# Shaping a nanobody around a lysine

A lysine on one of the target's helices sat ringed by side chains from all three binding loops of our nanobody. The target was 5-carboxymethyl-2-hydroxymuconate isomerase from Legionellaceae. Every structure and binding change here was computed, not measured in a lab.

Target: MPHLILECSQDIHAHIDFKALFRIFHELLAEQLPTQITNCKSRVIVFDQTYAGSQCASYTHLHLTIKIMPGRAAALKQTITQQILRLLDETIKKLAVKHATISVEMIDLADNYVKLNG

Starting nanobody, numbered sequentially: QVQLQESGGGLVQAGGSLRLSCAASGSIAGALQVGWYRQAPGKQRELVAAIYSKGVTNYANSVKGRFTISRDNAANTVYLQMNSLKPEDTAVYYCNVAYLRGASGLSDYWGQGTQVTVSS

This is the structural model for those sequences.
């Protein structure tokens, strides 16, 4: 059910242990939504073409989209996204990157969401 | 709790070398990052070198080619080999180990620092 899609710029992707990071995110979601941890699935998409605003064409960028079944309160979703944002920020700060943008959103899966085999 | 103890600092002439060591009281194998920072008087603490959990390294531009970070996970020790030292390398050098401990976030541990003084 929870799908975690992390968009990550190429300049930092080799420095991050995504499996360790996603394990923590899955444990957080399993406890706080709640959900079964076996429902959580994560992946990273690495990109190398960036443009931000009217400035430099290359930025360090992370965007995490978390898709969940409908029915959780907005305040809960905001609490969880803020915690995950903090974890991402702390990880990126250790990379000593000058210009990083990080965003997290949690959205409801569509009513037509279906899956096969578990 | 992880305690960190730096050693190997001291006074050295420009062009010389020093090797810093940082002994950890616990395992560093699972750390998100092990690293060395430095702080000169009146300046902010800055990253010098780091090793991330997958072995990738990062160096400040001012030390690339002169400094080498390494670690010995069996000994829970982090090293900084500093070659071709310059007076601007004069600072207190701090060992740092960071863990990502789940929902509670990043746990940062710092040593007390070791003074490196490079005379001209």
């Amino acid at each position: 059910m929870p799908h975690l899609i992390l968009e990550c710029s190429q300049d930092i992707h080799a420095h991050i242990d995504f499996k360790a990071l996603f394990r923590i995110f899955h444990e957080l979601l399993a406890e706080q939504l709640p959900t079964q941890i076996t429902n959580c699935k994560s992946r990273v998409i690495v990109f190398d073409q960036t443009y931000a605003g009217s400035q430099c064409a290359s930025y360090t960028h992370l965007h995490l989209t978390i898709k969940i079944m409908p029915g959780r309160a907005a305040a809960l979703k905001q609490t969880i996204t803020q915690q995950i944002l903090r974890l991402l920020d702390e990880t990126i700060k250790k990379l000593a990157v000058k210009h990083a943008t990080i965003s997290v959103e949690m959205i409801d899966l569509a009513d037509n969401y279906v899956k096969l085999n578990g | 709790q992880v305690q960190l103890q730096e050693s190997g600092g001291g006074l050295v002439q420009a062009g010389g070398s020093l090797r810093l060591s940082c002994a950890a009281s616990g395992s560093i194998a699972g750390a998100l990052q092990v690293g060395w920072y430095r702080q000169a008087p009146g300046k902010q603490r800055e990253l010098v070198a780091a090793i991330y959990s997958k072995g990738v390294t990062n160096y400040a531009n001012s030390v690339k080619g002169r400094f080498t970070i390494s670690r010995d996970n069996a000994a829970n020790t982090v090293y900084l080999q500093m070659n071709s030292l310059k007076p601007e390398d004069t600072a207190v050098y701090y060992c740092n180990v960071a863990y990502l401990r789940g929902a509670s976030g990043l746990s940062d541990y710092w040593g007390q620092g070791t003074q490196v003084t490079v005379s001209s």

That lysine, K94, met binder Q33, Y52, N96, L106 and D108. The binder's CDR2 also covered target A14, H15 and D17, while CDR3 reached hydrophobic I24 and L28.

## 1. G105N

If we gave the binder G105N, it was predicted to bind far less strongly. This CDR3 glycine had only grazed target L87 and E90, and the mutant could not be placed reliably. Perhaps the loop needed glycine's flexibility or small size.

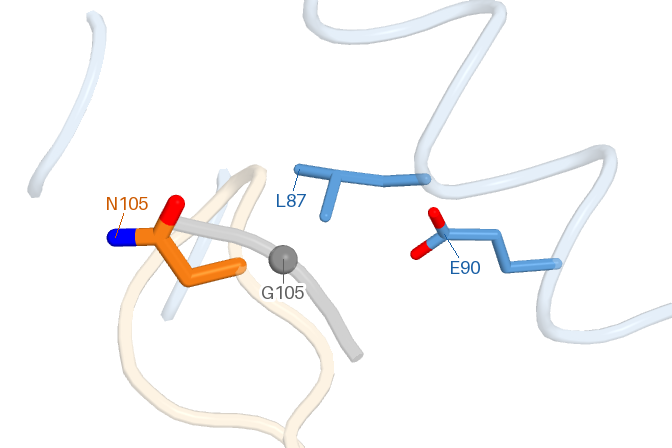
G105N overlaid on the earlier pose, with the old residue gray, the new orange, and target L87 and E90 blue. In every panel, a dashed line is a polar contact in that particular model; the text follows the consensus of the predictions, so the two can differ.

## 2. G102L

My read on G102L: probably no real difference in predicted affinity. Where this CDR3 glycine had brushed target I24 and L87, leucine rested against I24, E27 and L28. But binder Y52 stopped packing against target K94, and binder N58 lost its hydrogen bond to target L95, possibly cancelling the gain. The mutation was dropped.

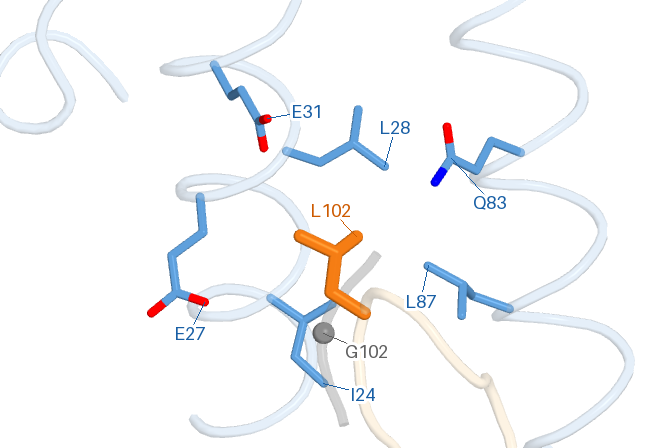
G102L beside target I24, E27, L28 and L87.

## 3. L32Y+Q33G+S107P

Carrying L32Y+Q33G+S107P, the modelled complex appeared far less stable than the start. In CDR1, L32 had skimmed target T91 and Q33 had leaned on K94; CDR3's S107 had no lasting contact. No dependable pose emerged. Glycine may have removed useful packing, though tyrosine or proline could also have distorted a loop.

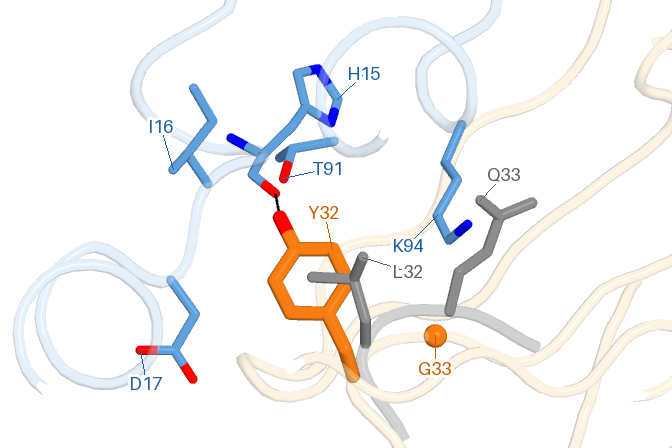
L32Y+Q33G near target D17, T91 and K94.

## 4. Y52L+L106V+D108S

With Y52L+L106V+D108S, predicted binding weakened, and the binder's placement became uncertain. All three original residues had engaged target K94: Y52 through packing and a hydrogen bond to its backbone, L106 through packing, and D108 through a salt bridge. Shrinking them together plausibly opened the enclosure around the lysine.

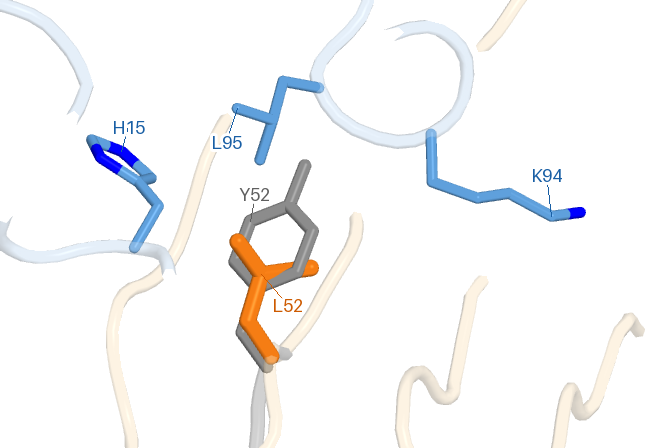
Y52L overlaid on the earlier pose, with target H15, K94 and L95.

## 5. Q33F

The Q33F variant, built from the start, was the stronger binder in prediction and was carried forward. Like glutamine, this CDR1 phenylalanine lay against target K94, but a flat ring may better suit lysine's hydrocarbon stem. Elsewhere, binder S53 gained a hydrogen bond to target D17, binder L100 reached target A20, and the backbone of binder A103 bonded to target Q83.

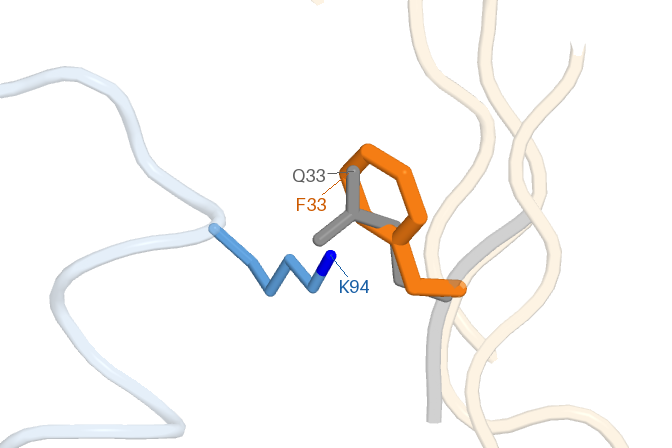
Q33F beside target K94.

## 6. L100I

When L100I entered the best design so far, predicted binding declined sharply. This CDR3 leucine had touched target A20, L21 and I24; isoleucine kept only I24, and the bond to target Q83 disappeared. Notice that these side chains are isomers: branching nearer the backbone apparently spoiled the fit.

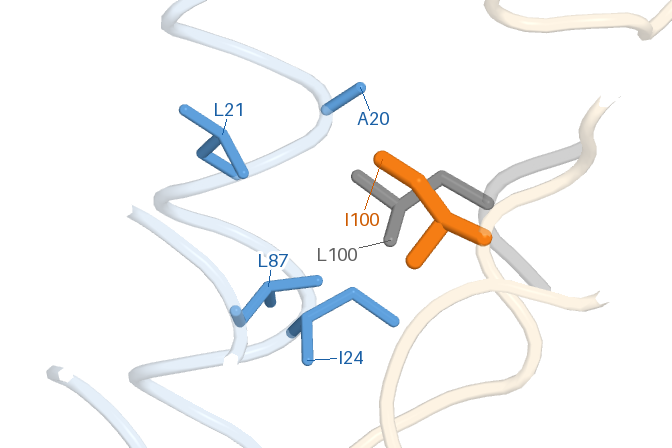
L100I with target A20, L21, I24 and L87.

## 7. K54R+L100V+G105D

If the binder took K54R+L100V+G105D, it was expected to bind much less strongly. K54 had lightly touched the target around D17, and the mutant had no trustworthy pose. I suspected the CDR3 mutations, which again put an early branch at 100 and replaced the glycine, now with an acid near target E90.

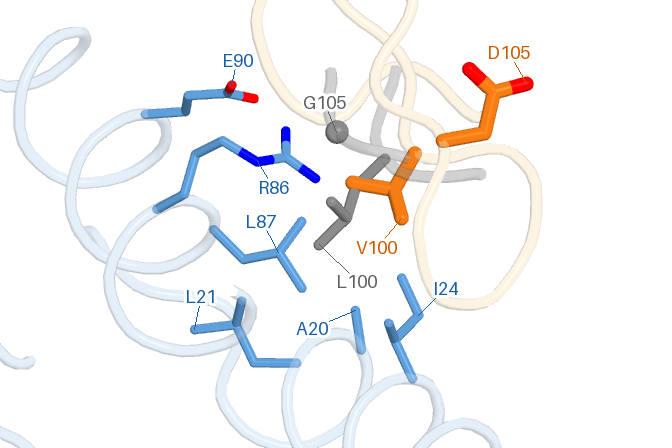
L100V+G105D overlaid on the earlier pose, with target A20, L21, I24, L87 and E90.

## 8. V56A+A103I

My read on V56A+A103I: probably a gain in predicted affinity. Both mutations were kept. CDR3's A103 had touched target L28 and bonded to Q83; isoleucine nestled among I24, L28, Q83, I84 and L87, while binder L100 also reached L87. In CDR2, A56 kept target H15 but released A14, and the backbone of binder T57 bonded to H15. Filling the hydrophobic groove seemed the likelier cause, though neither mutation was tried alone.

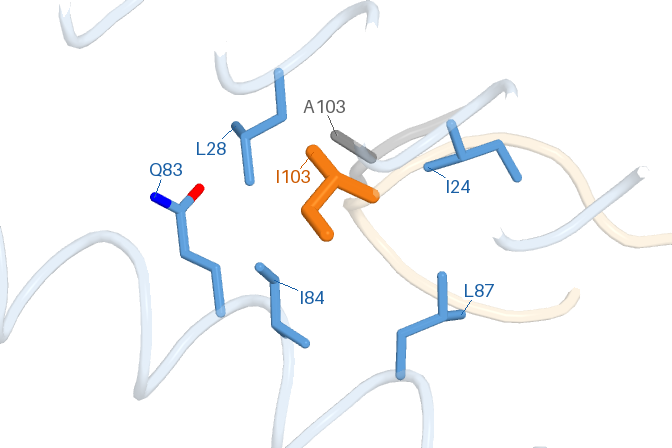
A103I with target I24, L28, Q83, I84 and L87.

## 9. K54H+A56L+A98Q

Carrying K54H+A56L+A98Q, the computed complex appeared much less stable than the best design so far. Binder K54 had rested on target D17, A56 on target H15, and A98 just beside target K94. Larger residues at 56 or 98 may have crowded the interface, but without a reliable pose that remained a guess.

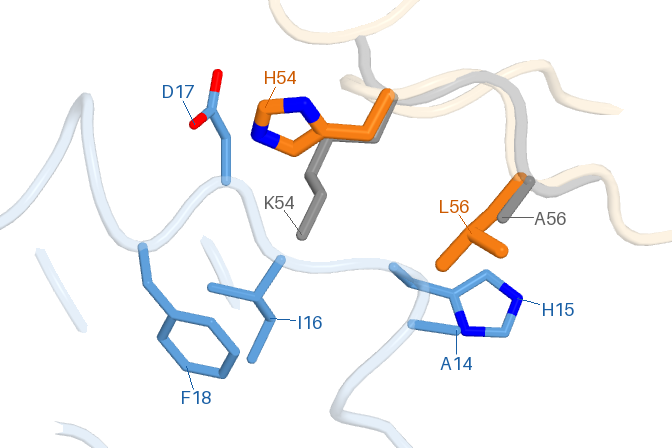
K54H+A56L overlaid on the earlier pose, with target A14, H15 and D17.

## 10. A56S+N96Q

With A56S+N96Q, predicted binding held steady, and neither was kept. Serine traded packing against target H15 for hydrogen bonds to H15 and the A14 backbone; glutamine preserved the bond to target K94. The CDR3 backbone gained bonds to target R86, but binder T57 lost target H15 and binder L100 lost target L21. The new hydrogen bonds brought no net benefit.

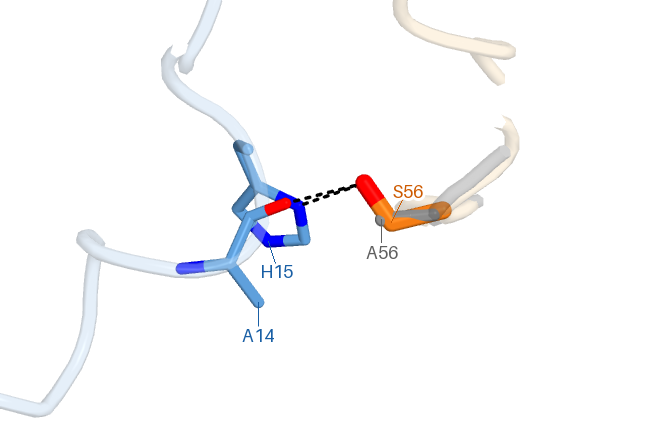
A56S beside target A14 and H15.

## 11. A98Q+L106K

The A98Q+L106K variant was predicted to be far weaker than the best design so far, and its position was unresolved. CDR3's L106 had lain against target E90 and K94, its backbone bonded to E90. A lysine there might have repelled K94, although A98Q, close to that same residue, had now featured in two large losses.

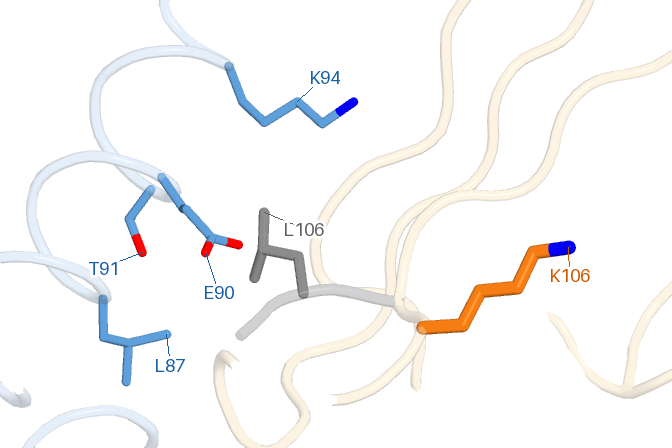
L106K overlaid on the earlier pose, with target E90 and K94.

## 12. L32I+Y52R+G102A

When L32I+Y52R+G102A was introduced, modelled binding declined steeply. Binder Y52 had fitted against target H15, K94 and L95; arginine offered only a hydrogen bond to the L95 backbone, and neighbouring CDR2 residues lost H15 and D17. Binder I32 and F33 picked up target L95, while A102 stayed marginal. Losing the ring probably loosened CDR2.

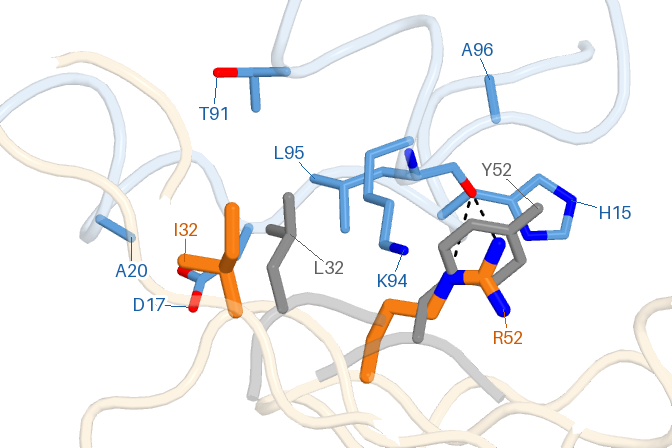
Y52R+L32I near target H15, D17, K94 and L95.

## 13. L32F+N96D+G102S

If the binder received L32F+N96D+G102S, it was predicted to bind more strongly, and all three were carried forward. Binder L32 had only grazed target D17, whereas phenylalanine pressed against T91 and K94. Binder D96 turned a hydrogen bond to K94 into a salt bridge. S102, like glycine, hardly touched the target. Packing, charge pairing or both could have explained the gain.

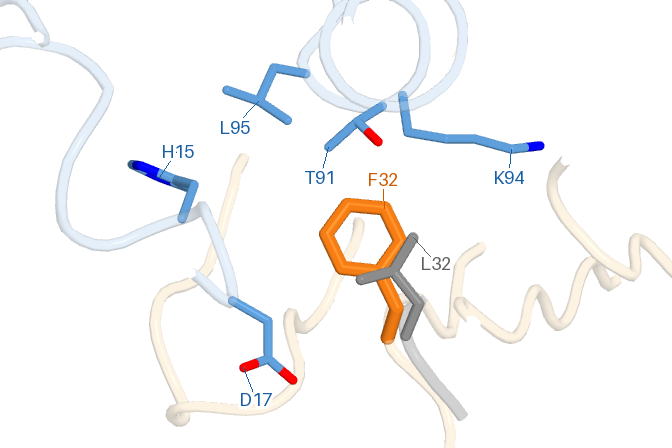
L32F with target D17, T91 and K94.

## 14. K54V+R101P

My read on K54V+R101P: probably a large loss in predicted affinity. Binder K54 had hydrogen-bonded to the backbone of target I16. Valine lay against H15 and D17 instead, while binder A56 lost target A14 and T57 lost its bond to H15. In CDR3, R101 had skimmed target R23 and I24; proline met L87, perhaps bending the loop. Either mutation could have been responsible.

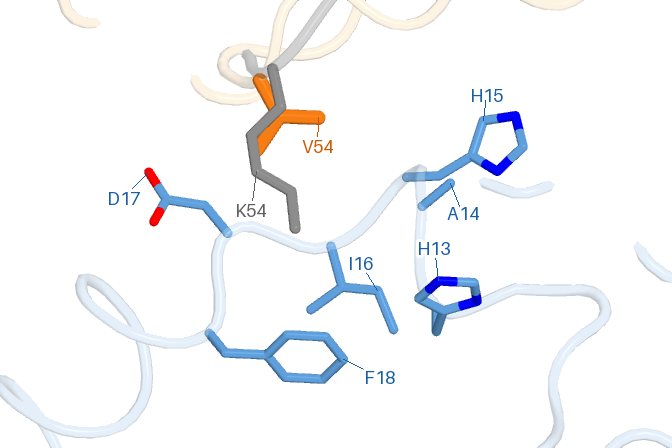
K54V near target H15, I16 and D17.

## 15. F32L+I103N

Carrying F32L+I103N, the modelled complex appeared far less stable than the best design so far. Binder L32 kept target T91 but lost K94. Binder I103 had filled the groove lined by target I24, F25, L28, Q83, I84 and L87, where asparagine made no lasting contact. Burying a polar amide is costly, so I suspected that mutation most.

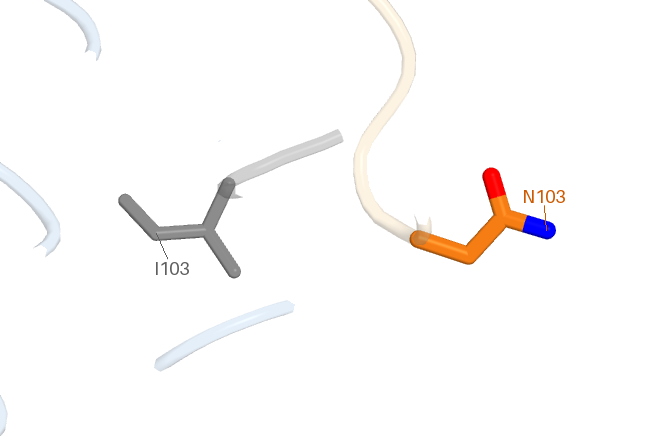
I103N, with the old binder overlaid on the new pose.

## 16. Y52H

With Y52H, predicted binding weakened. Histidine still touched target H15 and L95, even adding a hydrogen bond to H15. But tyrosine's packing and hydrogen bond with target K94 vanished, as did binder T57's bond to H15. The smaller ring apparently could not span the site.

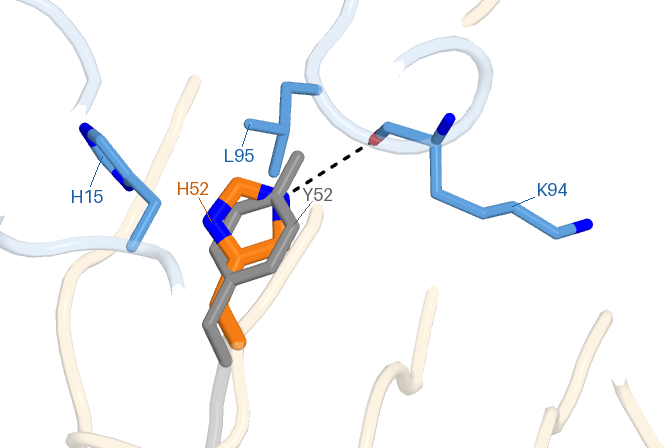
Y52H beside target H15, K94 and L95.

## What this target wants

The overall best was design 13, carrying L32F+Q33F+V56A+N96D+G102S+A103I. It had a confidently modelled interface and was predicted to bind far more strongly than the start.

Final nanobody: QVQLQESGGGLVQAGGSLRLSCAASGSIAGAFFVGWYRQAPGKQRELVAAIYSKGATNYANSVKGRFTISRDNAANTVYLQMNSLKPEDTAVYYCDVAYLRSISGLSDYWGQGTQVTVSS

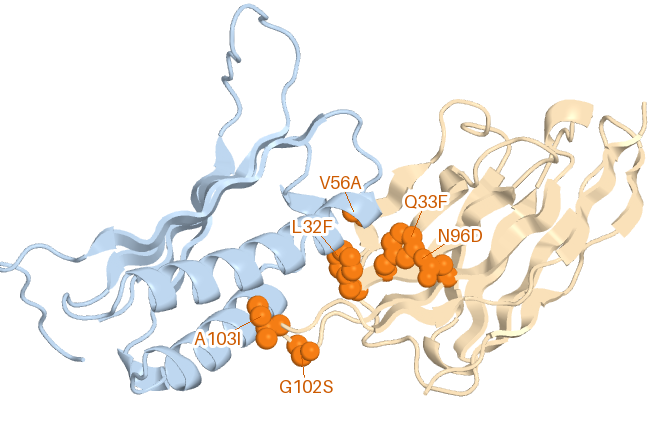
The final complex, with the target pale blue, the binder pale orange and mutated side chains as orange spheres.

So what did the predictions favor? First, they favored enclosing target K94 with binder aromatics at 32, 33 and 52, leucine at 106, and acids at 96 and 108. Second, they favored covering the target's hydrophobic helix faces with leucine at binder 100 and isoleucine at 103. Third, they favored a CDR2 lying close along target A14 to D17, with lysine at 54 and a small residue at 56. Of these preferences, only F33, Y52 and L100 were isolated by single mutations.

The predictions argued against shrinking binder Y52, branching early at 100 or replacing G105 and, less certainly, against a polar residue at 103, a positive charge at 106 or glutamine at 98.